# Fitting a nanobody to the helical face of an acyl carrier protein

A surface that sets hydrocarbon beside negative charge poses a chemical problem: a binder must shield the nonpolar groups from water without burying carboxylates that have no partner. This site on an acyl carrier protein from Actinomycetes is such a surface, with exposed leucine and valine side chains bordered by acidic ones.

Target sequence: MPVADRLHSVFVTALELVPDDDVEHLQHRDHPRWDSLGHLALVVAIEDEFEVELTSDQLIGISSFAAALSTLRELGVRD

Starting nanobody: EVQLVESGGGVVQPGGSLRLSCVASRITRRLKLMAWYRQTPGNQRDWLATILTSGFKLYADSVKGRFTVSRDNAKNTVYLQMNSLRPEDTALYYCRDMQYDYWGQGTLVTVSS

Co-folded model of the target and the binder:
């Protein structure tokens, strides 16, 4: 299963998103469910799904779906 | 199954300090996302602070600057240092594993002269 599809599912589950939410265009703090607490829940869910540990800088840098995907690829996560 | 036990509550005068502890036992996985909440009678539990395994921390605006969350991963313990306590801080304080939604039993803090 592609990394992007797995990540999409993680966003939907961790942020409790609905079908109308456009995951690829979400921004941290622009969506009511992607607040500071939602962000921490999302980061932990990403770590669990992909078996990675994120640094504080990487945690802060994940401000969008594209940024999260880029971070995973820098960590060597492949499909 | 994880068990969470809070301690350190008690009676303290306004302006005083308390340190709460939350000890986790029967651990089968890392407790990555730990939090403190409090509850007054007739109200919902209010989020206060969250801490990750890495030590990354978030605080509610109502307690920022007065409360400090910390953790000792070797002891599977999370702490809440509460300074400059006020009567409105009187509540039952809970720790929570936010990832798997486990709660402790709570520890009572009373701020009264």

All structures and outcomes here come from computational prediction, and real binding may differ.

Residues are numbered sequentially along each chain, not by an antibody scheme. In the starting nanobody, L33 of CDR1 and T50, L52, F56 and L58 of CDR2 surround target L40, while framework W47 and CDR3 M98 rest against target L37. Along the acidic border, binder R30 pairs with target E53, binder K32 pairs with target E47 and D48, and binder Q99 hydrogen-bonds to target D48. Each variant carries edits to the working design, the best nanobody so far, and is compared with it.

## The nonpolar patch and its acidic border

The first variant, F56->M with Q99->W, is far inferior by the score. In the working design, F56 lies against target L40 and L59, and Q99 meets target V44 and D48. The edits remove a ring from the first site and put a bulky one in the second. No reliable binding arrangement is predicted, so the new contacts are unknown.

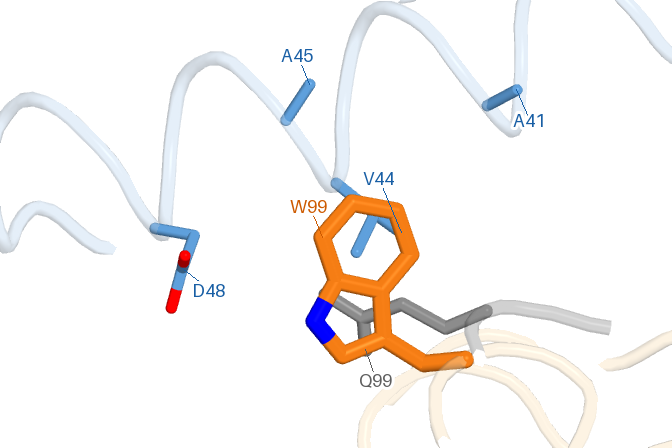
Q99->W near target A41, V44, A45 and D48, with the old side chain gray, the new one orange and target residues blue. Dashes in these pictures mark polar contacts in a single prediction; some don't hold up in repeat predictions, and the text doesn't count them.

Combining R30->Y with L33->I gives a far inferior score. Tyrosine lacks the charge that pairs with target E53, and isoleucine branches closer to the backbone than the leucine covering target L40, A41 and V44. Either change could matter, but the complex is too uncertain to tell.

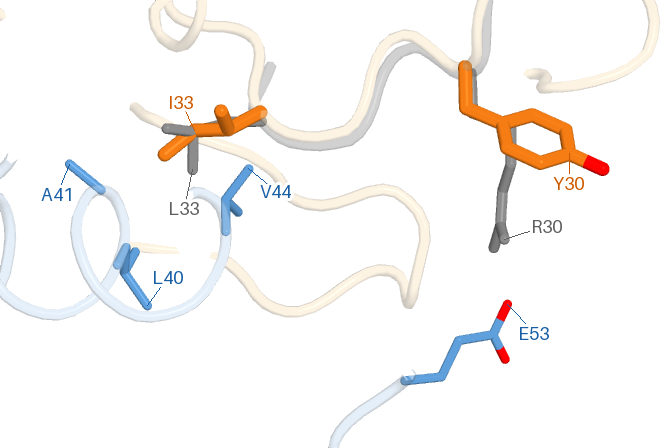
L33->I and R30->Y beside target L40, A41, V44 and E53.

The variant carrying R30->P, T53->S and L58->A is far inferior by the score. It removes the partner of target E53 and shortens a side chain touching target S36, L37 and L40; binder T53 has no persistent contact to lose. The nanobody cannot be placed with confidence, and no single edit can be blamed.

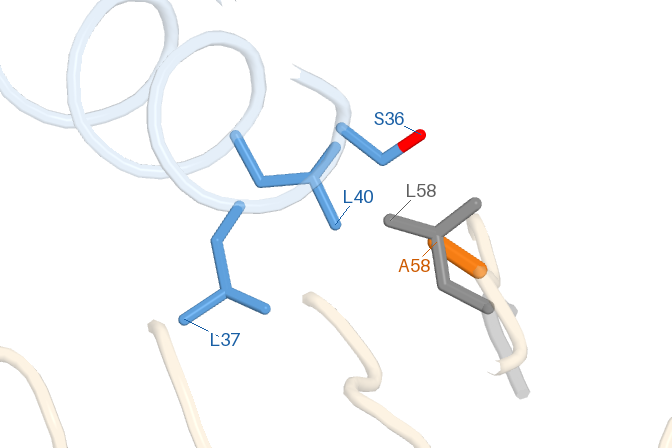
L58->A beside target S36, L37 and L40.

With L58->I and Q99->Y, the score is inferior. Isoleucine keeps leucine's neighbors, and tyrosine retains the hydrogen bond to target D48 while reaching target A45. Binder T50 and L52 also gain nonpolar contacts, but binder K32 loses its salt bridge to target E47. Added contact evidently does not guarantee a better design.

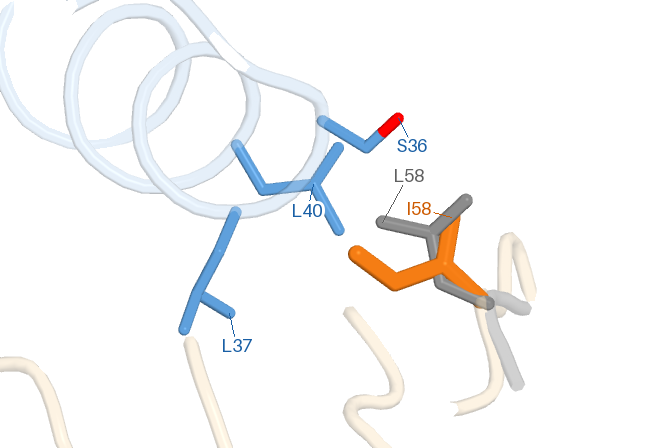
L58->I against target S36, L37 and L40.

R30->Q together with Q99->V is far inferior by the score. Glutamine cannot form a salt bridge with target E53, and valine's side chain cannot hydrogen-bond to target D48. With no dependable model of the complex, the cause remains open.

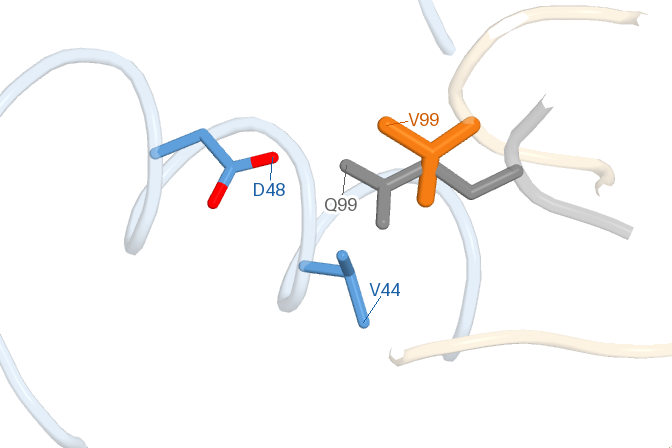
Q99->V near target V44 and D48.

## CDR2 and its neighboring loops

The pair S54->N and F56->Y is superior by the score, and both edits enter the working design. Where serine has no stable contact, asparagine reaches the backbone of target L54 and forms a hydrogen bond. Tyrosine keeps a ring against target L40 and L59 and extends to target I60. Greater reach plausibly helps, though the two contributions cannot be separated.

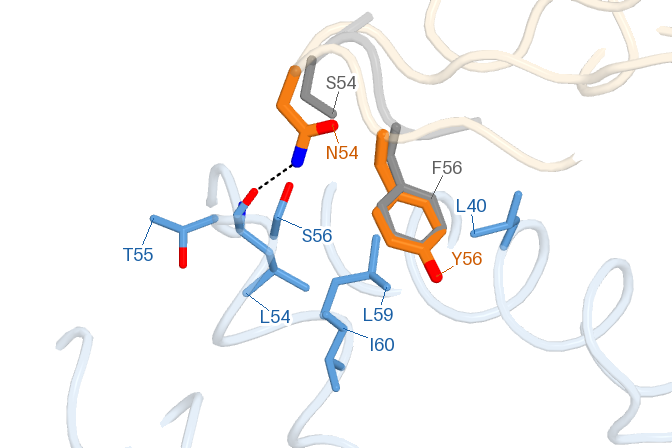
F56->Y and S54->N with target L40, L54, L59 and I60.

Introducing L33->G, N54->D and M98->I makes the score far inferior. Glycine removes the side chain covering target L40 and V44, aspartate cannot donate a side-chain hydrogen bond to the backbone of target L54, and isoleucine reshapes the group facing target L37. These are only possible causes, since the variant's placement is uncertain.

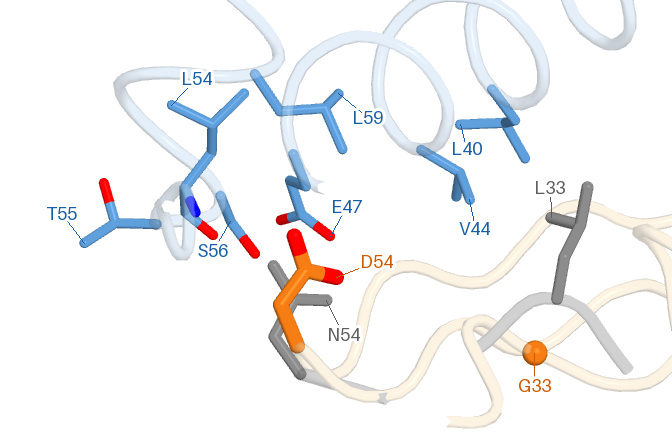
N54->D and L33->G, with the variant laid onto the earlier design's pose, near target L40, V44 and L54.

L33->Y with Y56->I proves far inferior by the score. The new tyrosine reaches target V43 and hydrogen-bonds to target E47, but the nanobody shifts and its K32 loses target V44 and D48. Binder I56 touches target S56 in place of L40, L59 and I60. The new contacts apparently fail to repay those displaced.

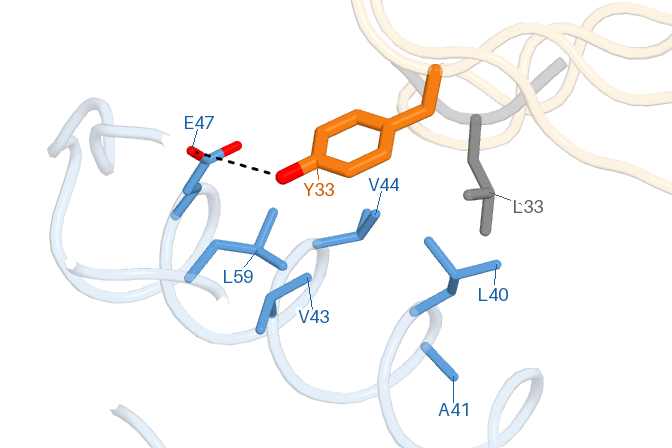
L33->Y among target L40, V43, V44 and E47.

R30->P and Q99->R leave the score essentially unchanged, and neither is kept. Proline gives up the salt bridge to target E53, while arginine replaces the hydrogen bond to target D48 with a salt bridge and touches target A45. The loss and gain may cancel, or both may matter little.

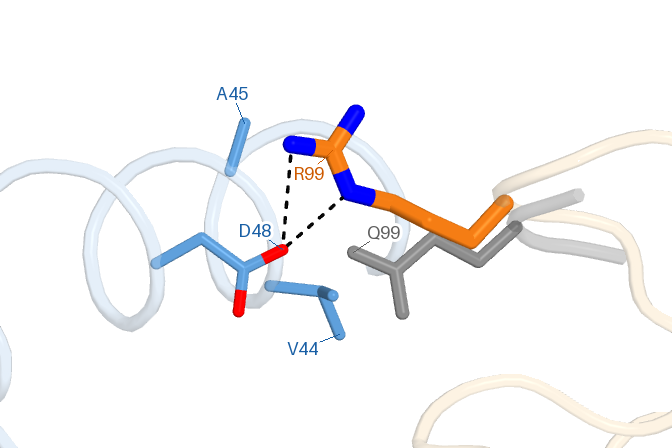
Q99->R beside target V44, A45 and D48.

A variant with L33->E and L58->I is far inferior by the score. Both original leucines touch target L40, and no trustworthy arrangement is predicted for their replacements. Glutamate is a plausible liability, because it would bring a carboxylate onto nonpolar surface near the target's own acids.

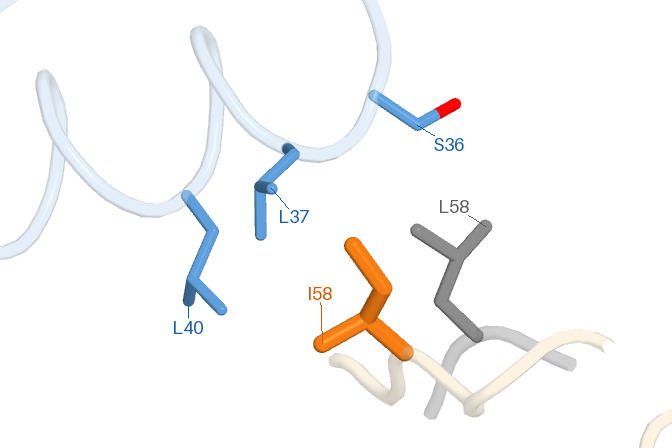
L58->I near target S36, L37 and L40.

## Around target L37 and L40

Together, T50->A, L52->I and L58->A are superior by the score, and all three join the working design. Binder I52 preserves contact with target L40 and V44. Binder A50 only grazes the patch, and A58 keeps target S36 and L40 while releasing L37; binder L33 also loses target V44. Smaller side chains may let CDR2 settle more comfortably, but the contacts alone do not explain the gain.

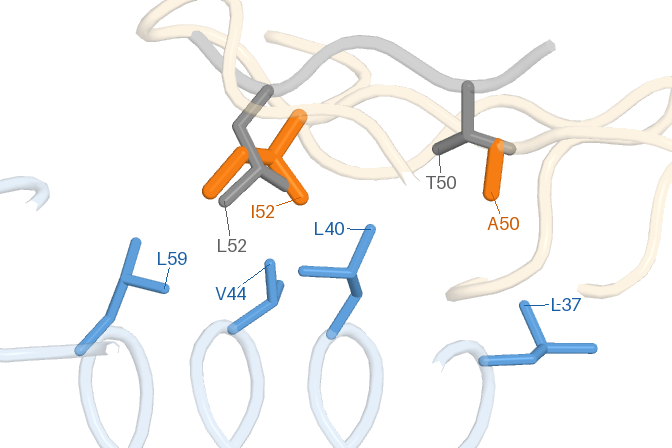
L52->I and T50->A around target L37, L40, V44 and L59.

The combination I52->Y, M98->F and Q99->W yields a far inferior score. Each ring finds new target surface: tyrosine at E47 and L59, phenylalanine at A41, and tryptophan at A45. However, binder positions 52 and 58 lose target L40, and target D48 loses both its salt bridge and its hydrogen bond. The combined bulk may disturb the fit.

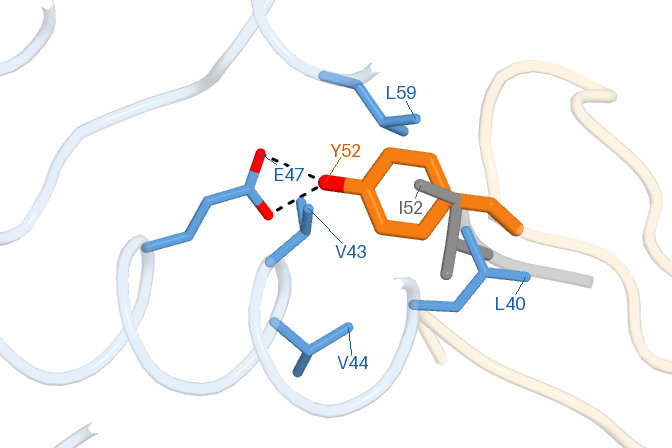
I52->Y with target L40, V44, E47 and L59.

A58->L with M98->L is inferior by the score. The restored L58 regains target L37, binder L98 touches that residue as methionine does, and binder L33 regains target V44. No lost contact accounts for the decline, although two branched side chains might crowd target L37.

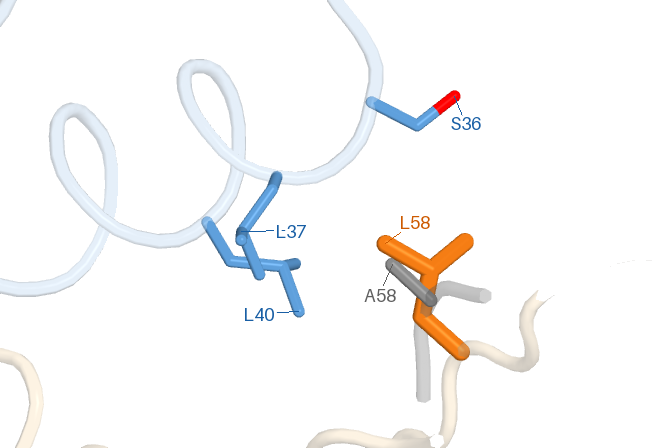
A58->L against target S36, L37 and L40.

## The flanks at target D48 and L59

By the score, K32->N with L33->M is far inferior. Methionine keeps target L40 and A41 and adds L37. Asparagine still touches target V44 but, being neutral, forms no salt bridge with target D48. That lost charge pair is a likely contributor.

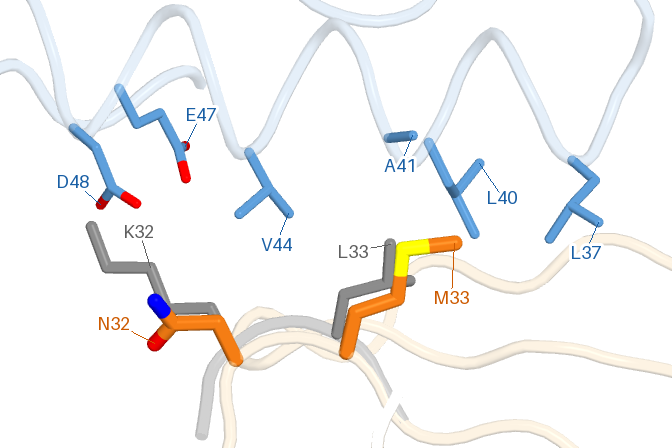
L33->M and K32->N near target L37, L40, V44 and D48.

K32->H and I51->N produce a far inferior score. Histidine trades the salt bridge with target D48 for a hydrogen bond to target E47, and binder I52 loses target V44. The original I51 only brushes the target, so any cost of asparagine there may arise within the nanobody's own fold.

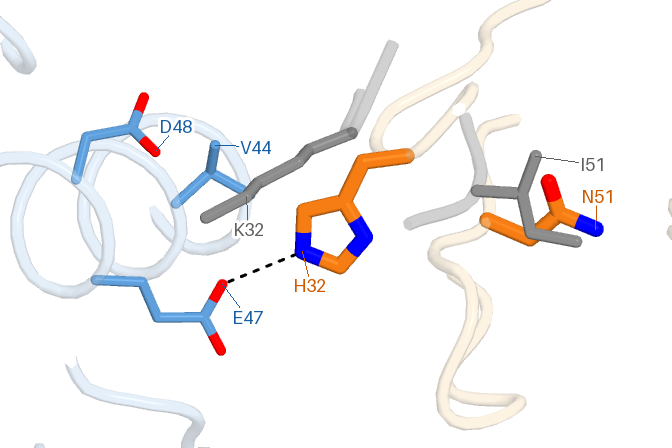
K32->H and I51->N with target V44, E47 and D48.

The variant bearing Y56->E and Q99->L is inferior by the score. Glutamate merely skims the region where tyrosine covers target L40, L59 and I60. Leucine lies against target V44, A45 and D48, and binder Y100 takes over the hydrogen bond to D48, but binder K32 loses its salt bridge. Losses on either flank could be responsible.

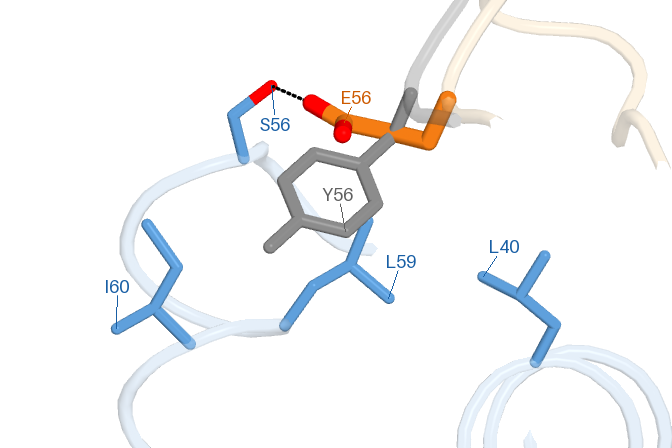
Y56->E near target L40, S56, L59 and I60.

With K32->E and Y56->R, the score is far inferior. One edit reverses the charge facing target D48; the other puts a cation where a ring meets nonpolar surface. Repulsion and poorer burial are reasonable inferences, although the prediction settles on no clear complex.

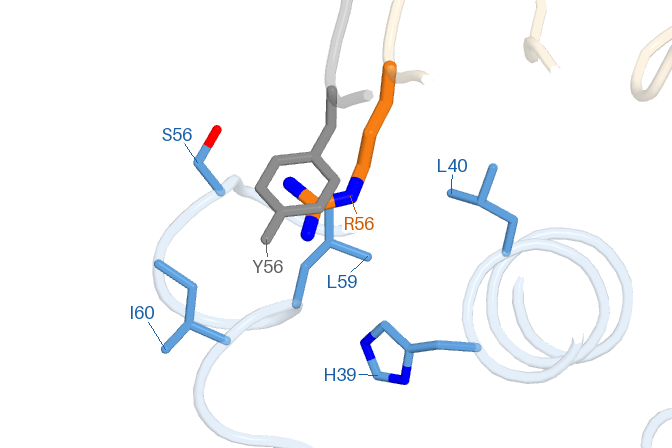
Y56->R near target H39, L40, L59 and I60.

K57->P with Q99->I is superior by the score, and both edits are kept. Proline, like the lysine it replaces, has only glancing contact with target L40. Isoleucine gives up the hydrogen bond to target D48 and scarcely reaches target V44, while binder K64 comes close to the similarly charged target R29. These contacts do not explain the improvement; proline may help by stiffening CDR2.

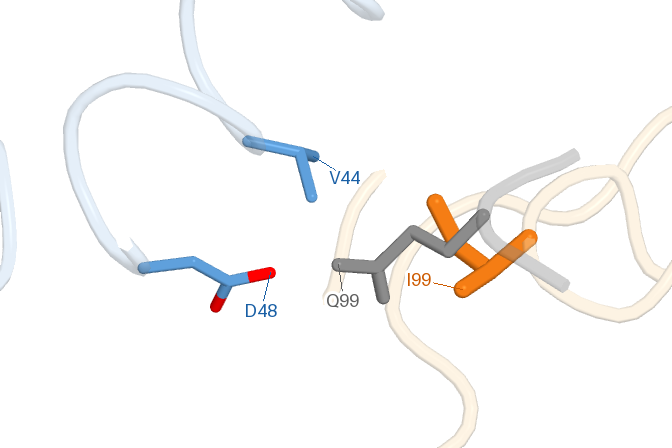
Q99->I beside target V44 and D48.

## The interface as a whole

This last variant is the best overall and is far superior to the starting nanobody by the score. It carries T50->A, L52->I, S54->N, F56->Y, K57->P, L58->A and Q99->I, and its interface is predicted with confidence.

Final sequence: EVQLVESGGGVVQPGGSLRLSCVASRITRRLKLMAWYRQTPGNQRDWLAAIITNGYPAYADSVKGRFTVSRDNAKNTVYLQMNSLRPEDTALYYCRDMIYDYWGQGTLVTVSS

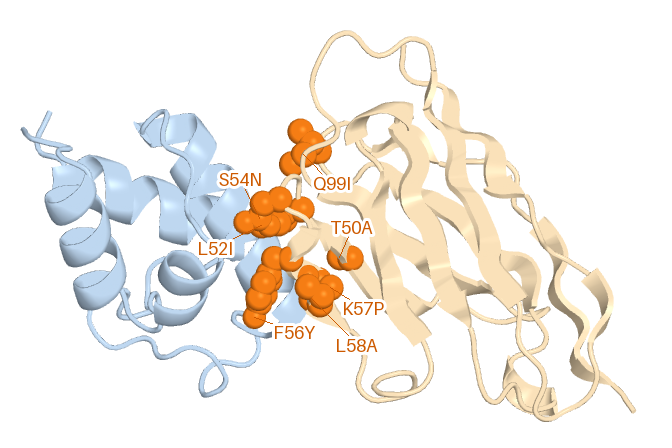
The final complex, with the target pale blue, the binder pale orange and side chains that differ from the start as orange spheres.

Because every variant combines edits, preferences at single positions remain inferences. The predictions favor moderately sized nonpolar side chains over the target's central patch: binder L33 against target L40 and A41, binder I52 against target L40 and V44, and binder M98, alongside W47, against target L37. On one flank they favor an aromatic residue at binder position 56 and an amide at 54 that reaches the target backbone. On the other they favor binder K32 paired with target D48.

Alanines at binder positions 50 and 58 suit the site in combination with I52, and the backbone of binder Y59 supplies a hydrogen bond to target S36. Binder position 99 need not hydrogen-bond, at least as isoleucine accompanied by P57. The predictions disfavor replacing binder K32, L33 or M98, placing charge against the nonpolar surface, and adding large rings whose new contacts come at the expense of those with target L40 and D48.